The surface this binder covered was a stretch of β-strands and adjoining loops on a DUF3168 domain-containing protein from Sphingomonas, where hydrophobic side chains lay among arginines and exposed backbone. Every structure and outcome described here was computed, not measured.

Target sequence: MSAGAVLYAATLAHLRRRTRVFAAPPLRAAMPRVTLDDPMLGAADASGVSGRVGTIAVTYTDVGEQPERLRALIVAVETAMETMPADLGAEGWRLAGLRLARSRLVRGKAEHWIGTSTFAVRMFRIN

Starting sequence of the 82-residue minibinder: MSEKELAEKRIKEVIKKIEKRGYKVLQYKRIPAPIPGELAARFLVREKGKDFDQDEVFVLDYNLTKKKGKLRSLKGESVDFN

Co-folded model of the target and the binder:
């Protein structure tokens, strides 16, 4: 299992305890929709230690005149991410840090609303 | 006491020392020592109370038998940890 797959699976399981989160765009989606995007990780290796540094993002979509449901979901997800366990559950990977790097909510066309929470992440494994 | 039990006892003592110096242990694992028969462990640690940053994470290679170690940054610079 890749480091990205480990982080993704742990994050998805963590968030799903609190809200419906989709792993990929569903064929048929109810609104509001919360999707966990694939991580974007680069190598940060050192002697005897494997490391990955990058981001993981959550995307929110809803329709309506006002985005009240999305604002609530964004708060819920960003709060839940503060309690991500350090043990990622596989292959010896441990979360060393995770923080909210960007939170954005914008109006698209036809009363669609799109939000994004982007988290900076560091994870390591002793070889 | 078995070798495994002795190593874990000494690892717990090192964790207390690490925490006393303002670090948090993220992970540890036994590693081979340079001298056969000696016990060693590697600790991945970060500074307590620091914001997210790569420079806040360090690797401690510690000889559990000799009670000596090296604390090194991910960039490779190291200092003694005894």
């Amino acid at each position: 299992m890749s480091a990205g797959a480990v982080l993704y699976a742990a994050t998805l399981a963590h968030l799903r305890r609190r809200t419906r989160v989709f792993a990929a765009p569903p064929l048929r989606a109810a609104m509001p929709r919360v999707t966990l995007d694939d991580p974007m990780l680069g190598a940060a290796d050192a002697s005897g230690v494997s490391g990955r540094v990058g981001t993981i993002a959550v995307t929110y979509t809803d329709v309506g005149e006002q985005p009240e449901r999305l604002r609530a979901l964004i708060v819920a997800v960003e709060t839940a991410m503060e309690t991500m366990p350090a043990d990622l559950g596989a292959e010896g990977w441990r979360l060393a840090g995770l923080r909210l790097a960007r939170s954005r909510l914008v109006r698209g066309k036809a009363e669609h609303w799109i939000g994004t929470s982007t988290f900076a992440v560091r994870m390591f494994r002793i070889n | 006491m078995s070798e495994k039990e002795l190593a874990e006892k000494r690892i717990k003592e090192v964790i207390k020392k690490i925490e006393k110096r303002g670090y948090k242990v993220l992970q540890y694992k036994r590693i081979p020592a340079p001298i056969p028969g000696e016990l060693a462990a590697r600790f991945l640690v970060r500074e307590k109370g620091k914001d997210f940053d790569q420079d806040e994470v360090f690797v401690l290679d510690y000889n559990l038998t000799k009670k000596k170690g090296k604390l090194r940054s991910l960039k490779g610079e190291s200092v003694d940890f005894n």

At the outset, the binder's strands covered target V49, R94, A96, F124 and I126. One binder loop placed F52 near target R99 and R122, while another set L74 against target A46 and F124. Each variant was built on and compared with the best design so far, called the template.

## Variant 1: L26D+R42A+L74A

Predicted affinity fell sharply with L26D+R42A+L74A, and no reliable binding pose emerged. In the template, L26 on the first strand had rested on target A96, R42 on target I126, and L74 on target A46 and F124. Adding a charge and trimming side chains probably stripped away packing, though the mutations could not be judged separately.

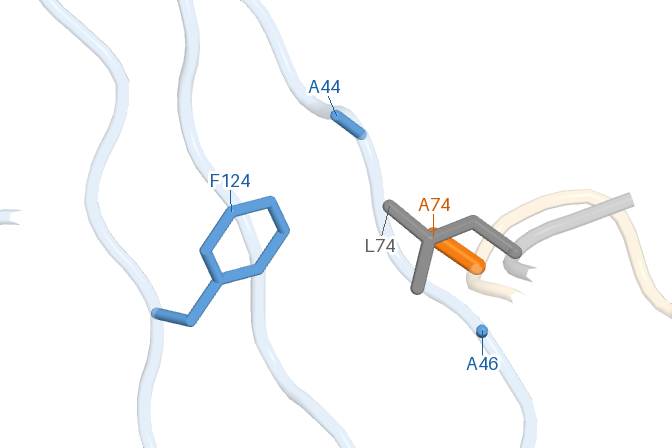
L74A beside target A44, A46 and F124, with the old side chain in gray, the new one in orange and target residues in blue. Only one of the repeated predictions is pictured each time, with dashes for its possible hydrogen bonds; only those that persist from model to model count as bonds in the text.

## Variant 2: L26W+Q54N+E56Q

L26W+Q54N+E56Q underperformed badly in silico and could not be placed with confidence. The loop residues had contributed little, with Q54 making no lasting contact and E56 only grazing target R122. L26, however, had a backbone hydrogen bond to target R94, which a bulky tryptophan may have disturbed.

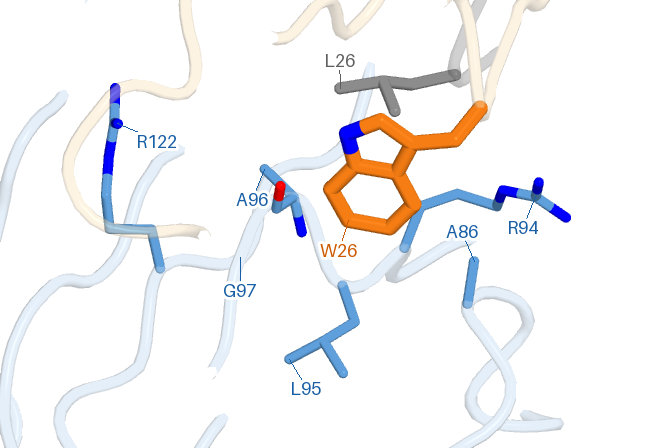
L26W, overlaid on the template's pose, near target R94, L95 and A96.

## Variant 3: Q27M+D53E+R72K

Q27M+D53E+R72K was far inferior by the score, and its pose was uncertain. Q27 had hydrogen-bonded to the backbone of target G92 and I126, and R72, on the fourth strand, to that of target S47. Methionine lacks glutamine's amide and lysine lacks arginine's guanidinium, so either could have mattered. D53 had only brushed target R122.

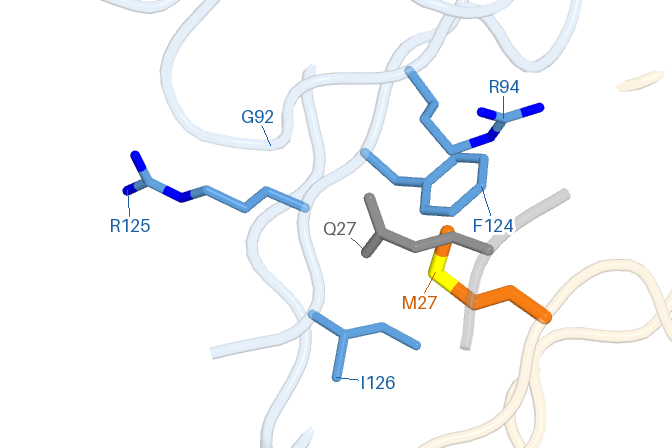
Q27M with target G92, R94 and I126.

## Variant 4: E56N

E56N was predicted to boost binding greatly and became the template. Where glutamate had hardly reached target R122, the shorter asparagine hydrogen-bonded to it, suggesting that geometry counted for more than opposite charge in this loop. Elsewhere, binder L26 gained packing on target R94, binder R46 settled against target A96, and binder K29 bonded to the backbone of target N127.

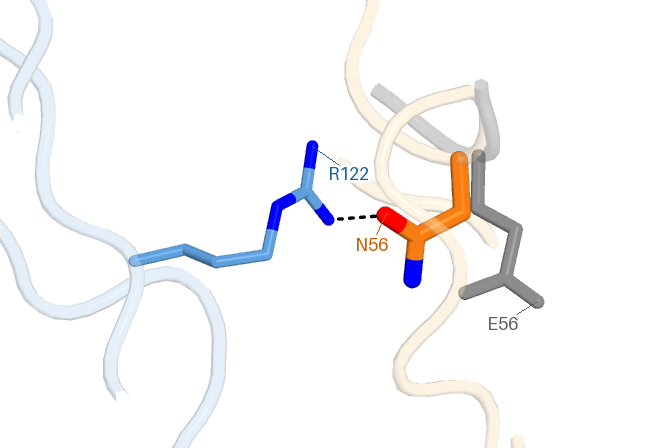
E56N next to target R122.

## Variant 5: K29A

With K29A, predicted affinity was lower. Alanine at this first-strand position still touched target I126, but the hydrogen bond to the target N127 backbone was gone. Lysine's long reach and polar tip seemed useful at the end of the target chain.

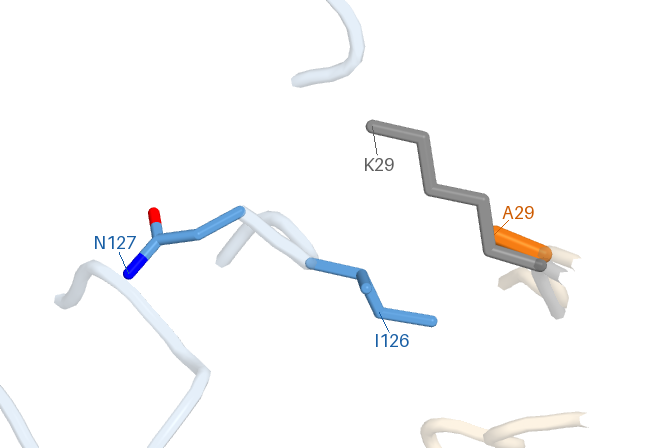
K29A beside target I126 and N127.

## Variant 6: F52M

F52M outperformed the template in silico and replaced it. Phenylalanine had by then been lying on target G97, L98 and R99. Methionine kept those contacts, extended to target A120, V121 and R122, and formed a backbone hydrogen bond with R122. Its flexibility may have let the loop seat better. Binder D53 traded its own backbone bond to R122 for a salt bridge with target R99, and binder Q54 stopped packing against R122.

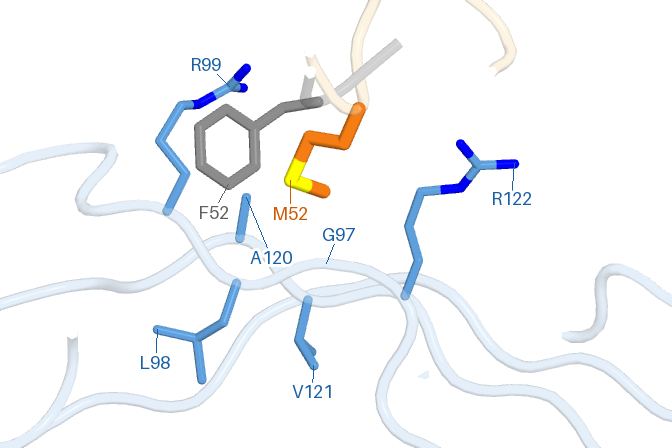
F52M among target G97, L98, R99, A120, V121 and R122.

## Variant 7: I35K+R46K+V79S

Predicted affinity rose with I35K+R46K+V79S, and all three mutations were carried forward. On the second strand, R46 had been only skimming target A96, whereas lysine packed against it and hydrogen-bonded to its backbone. Positions 35 and 79 had no persistent target contact before or after. R46K offered the most visible explanation, but it was never tested alone.

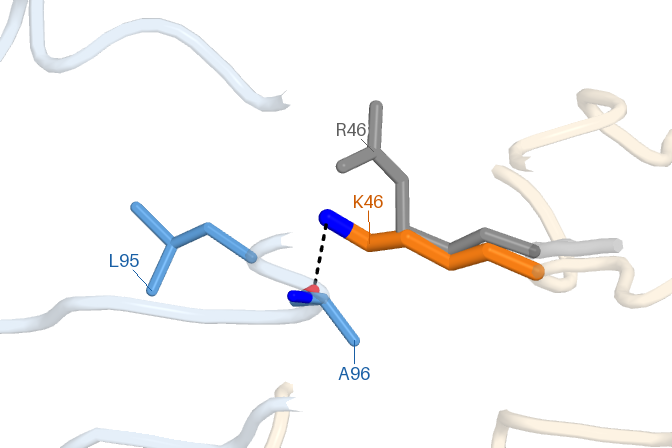
R46K near target L95 and A96.

## Variant 8: Q27Y

Q27Y was predicted to diminish binding severely. Tyrosine still lay against target R94 and I126, but it lost glutamine's hydrogen bonds to the target G92 and I126 backbone. Neighboring binder L26 also lost its packing on R94. An aromatic ring apparently could not substitute for a well-placed amide.

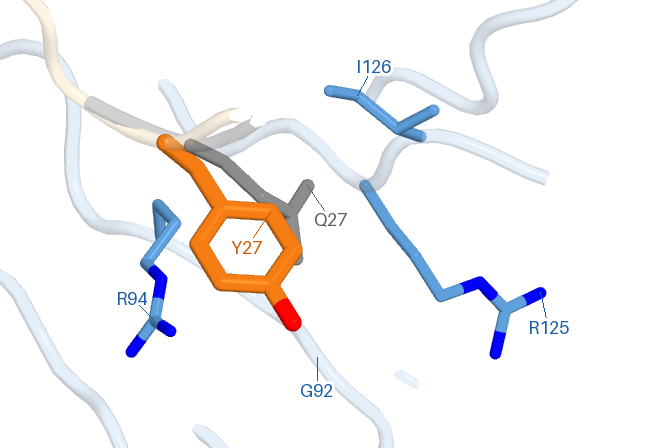
Q27Y with target G92, R94 and I126.

## Variant 9: V59I

V59I left predicted affinity essentially unchanged, so the template kept valine. Both residues packed on target V49 from the third strand. The extra carbon brought no new partner, and binder L74 lost touch with target A46.

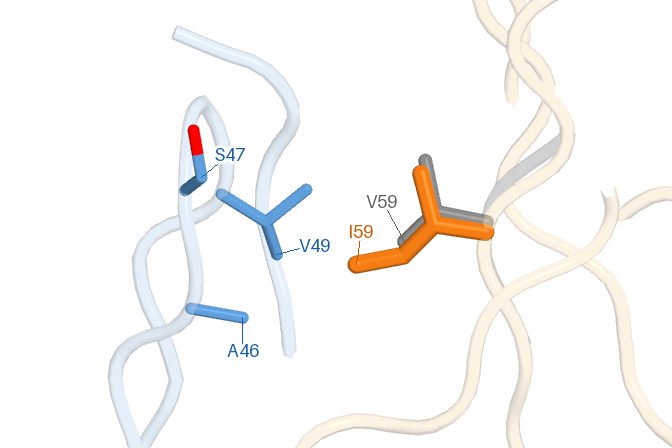
V59I near target A46, S47 and V49.

## Variant 10: L74Y

Predicted affinity dropped steeply with L74Y, and the complex had no dependable pose. Leucine had fitted against target A46 and F124. Tyrosine is longer, more rigid and polar at its tip, any of which might have suited that hydrophobic spot poorly.

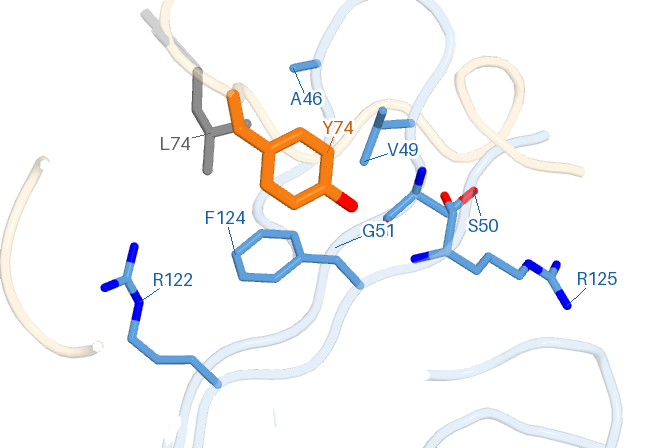
L74Y, overlaid on the template's pose, near target A46, V49 and F124.

## Variant 11: L26F+Q54L+R72N

L26F+Q54L+R72N was much inferior by the score, with no trustworthy placement. Phenylalanine added bulk where L26 had met target R94 and A96, and asparagine may have been too short to copy R72's bond to target S47. Q54 had scarcely met target R122. The loss could not be assigned to any one mutation.

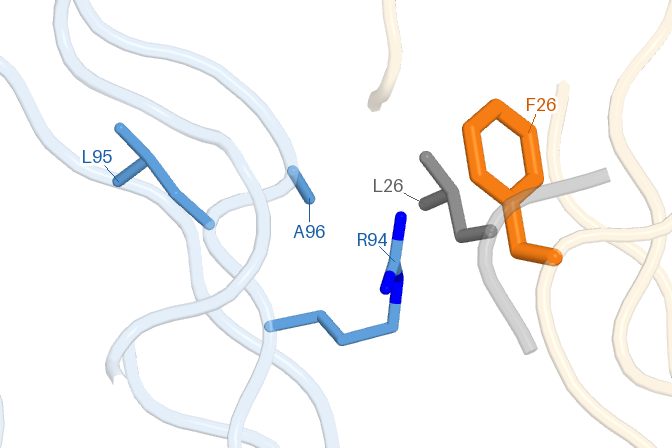
L26F beside target R94, L95 and A96.

## Variant 12: F43L+L44M+D53S

F43L+L44M+D53S underperformed by a wide margin in silico, and the binder shifted position. On the second strand, M44 kept leucine's contacts with target F124 and I126 and added R125, while position 43 lost its faint touch on I126. In the loop, S53 gave up the salt bridge to target R99 and paired backbone to backbone with target A96.

Binder R42 picked up target G48 and N127, and binder M52 reached target A96. But binder L26 lost its hold on target R94's backbone and on A96, and binder K46 lost its bond to A96. The new contacts apparently did not make up for the old.

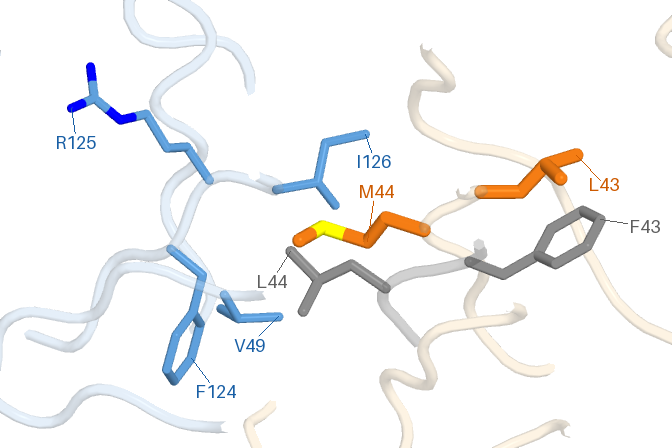
L44M and F43L near target F124, R125 and I126.

## Variant 13: Q27E

Q27E lowered predicted affinity. Glutamate kept the packing on target R94 and I126 and even made a salt bridge with R94, but the bonds to the target G92 and I126 backbone vanished. A carboxylate cannot donate hydrogen bonds as an amide can, which probably outweighed the new charge pair.

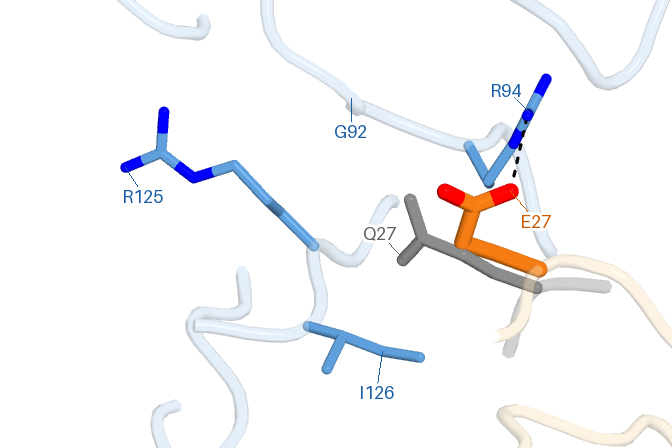
Q27E with target G92, R94 and I126.

## Variant 14: L74W

Predicted affinity was far lower with L74W, and no convincing pose was found. Like tyrosine, tryptophan put a large ring where leucine had met target A46 and F124. Together, these variants suggested that the site had little room for aromatics.

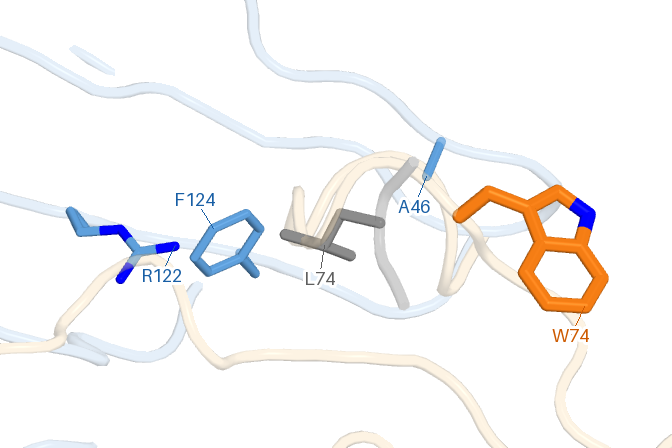
L74W, overlaid on the template's pose, near target A46, R122 and F124.

## Variant 15: Q27T+Y28H+R72Q

Q27T+Y28H+R72Q was predicted to diminish binding greatly. Threonine packed on target R94 and I126 without making glutamine's hydrogen bonds, and Q72 no longer held target S47. H28, like the tyrosine before it, only grazed target I126. Binder L26 and K46 also lost packing on target R94 and A96, respectively, so the loss may have had several sources.

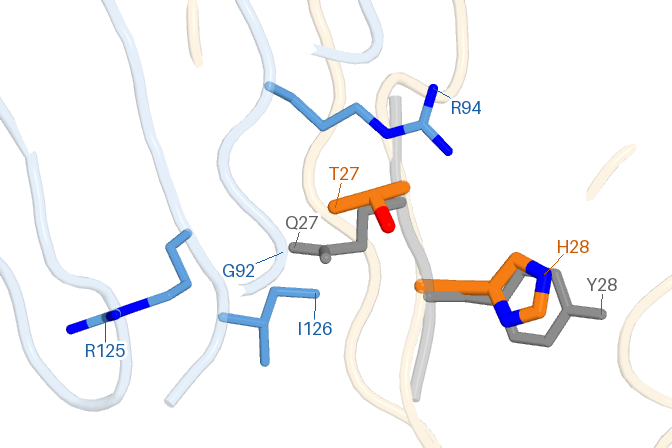
Q27T and Y28H near target G92, R94 and I126.

## Variant 16: L26Q

L26Q alone sent predicted affinity down sharply and left the pose unresolved. Leucine's bond to target R94 had used backbone atoms, which glutamine also has. The likelier problem was losing a compact hydrophobic side chain against target R94 and A96.

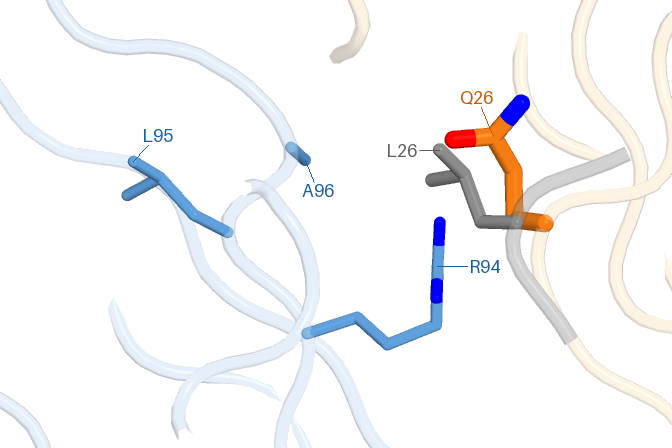
L26Q beside target R94, L95 and A96.

## Variant 17: E3K+G49N+M52F

E3K+G49N+M52F was inferior by the score. Binder positions 3, in the helix, and 49, in a loop, made no regular target contact in either form. Phenylalanine covered the same target residues as methionine but lacked the backbone hydrogen bond to target R122. That agreed with variant 6, although the other mutations may have contributed.

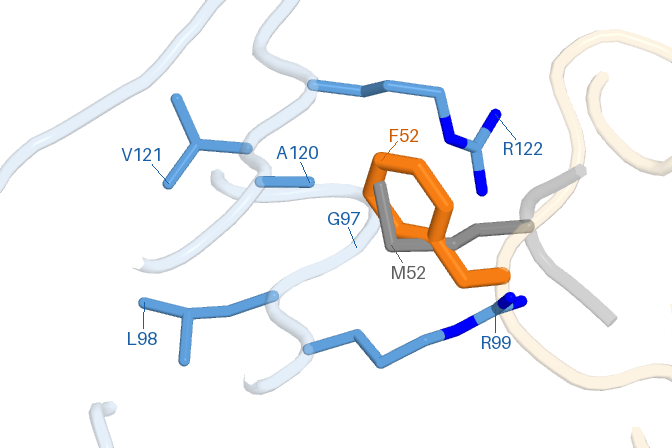
M52F among target G97, L98, R99, A120, V121 and R122.

## Variant 18: Q27M+K29N+K46W

Predicted affinity plunged with Q27M+K29N+K46W, and the binder's placement was in doubt. Each replaced side chain had hydrogen-bonded to target backbone: Q27 at G92 and I126, K29 by now at I126, and K46 at A96. Changing them together probably removed too much anchoring.

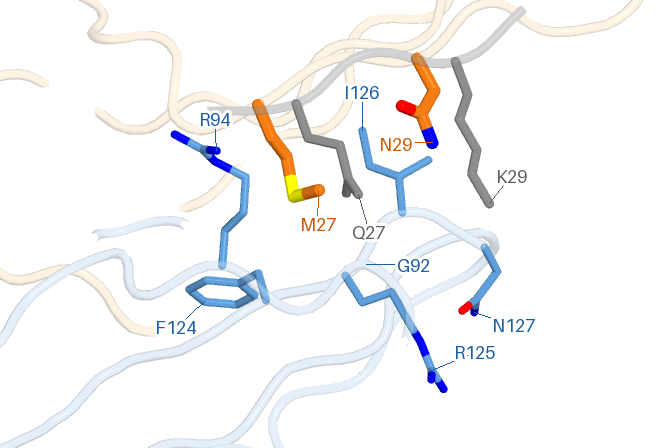
Q27M and K29N near target G92, R94, I126 and N127.

## Variant 19: D53Q

D53Q underperformed in silico. The neutral glutamine lost the salt bridge to target R99 and merely brushed target R122, while binder M52 lost its packing on target L98, A120 and V121. Aspartate may therefore have helped hold its neighbor in place.

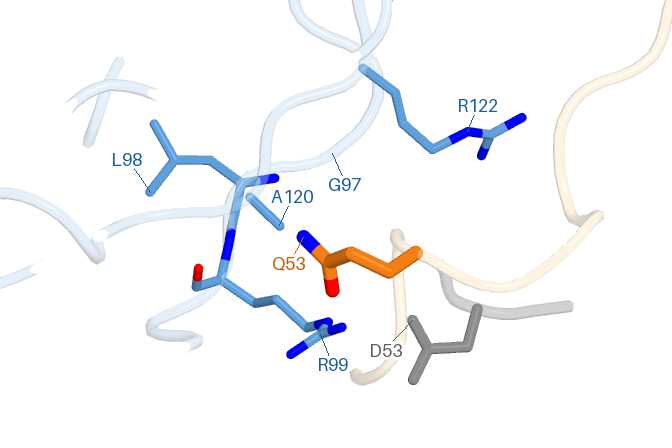
D53Q near target L98, R99, A120 and R122.

## What this target wants

The best design was variant 7, carrying I35K+R46K+F52M+E56N+V79S. Its predicted affinity was far higher than the starting design's, and its interface was modelled with confidence.

Final sequence: MSEKELAEKRIKEVIKKIEKRGYKVLQYKRIPAPKPGELAARFLVKEKGKDMDQDNVFVLDYNLTKKKGKLRSLKGESSDFN

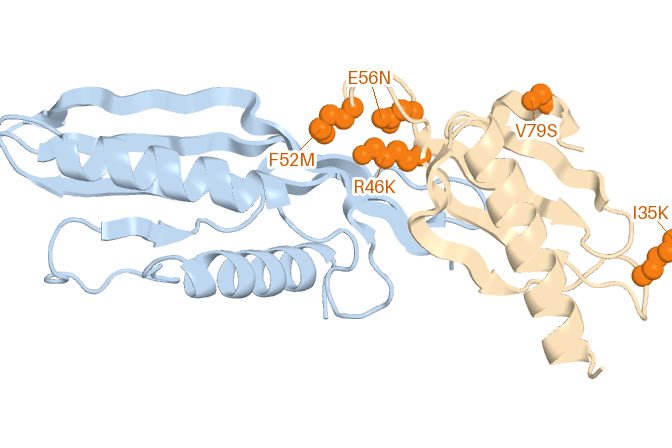
The final complex, with the target in pale blue, the binder in pale orange and side chains that differ from the start as orange spheres.

The predictions favored aliphatic side chains on the hydrophobic patches: binder L26 on target R94 and A96, and binder L74 on target A46 and F124. Binder L44 and V57 also covered F124, though neither was tested alone, and position 59 accepted valine or isoleucine against target V49.

They also favored polar side chains that reached the target's backbone, most clearly binder Q27 at target G92 and I126, and binder K29 at the target's C-terminus. The case for binder K46 at target A96 and binder R72 at target S47 rested on combined mutations. In the binder loop facing target R99 and R122, the preferred arrangement was a flexible M52, an acidic D53 paired with R99 (as was D51), and a short amide, N56, bonded to R122.

The changes to avoid, by these predictions, were aromatic rings at binder position 74, a polar and probably an aromatic residue at 26, alanine at 29, loss of the charge at 53, and loss of the amide at 27, even in exchange for a salt bridge.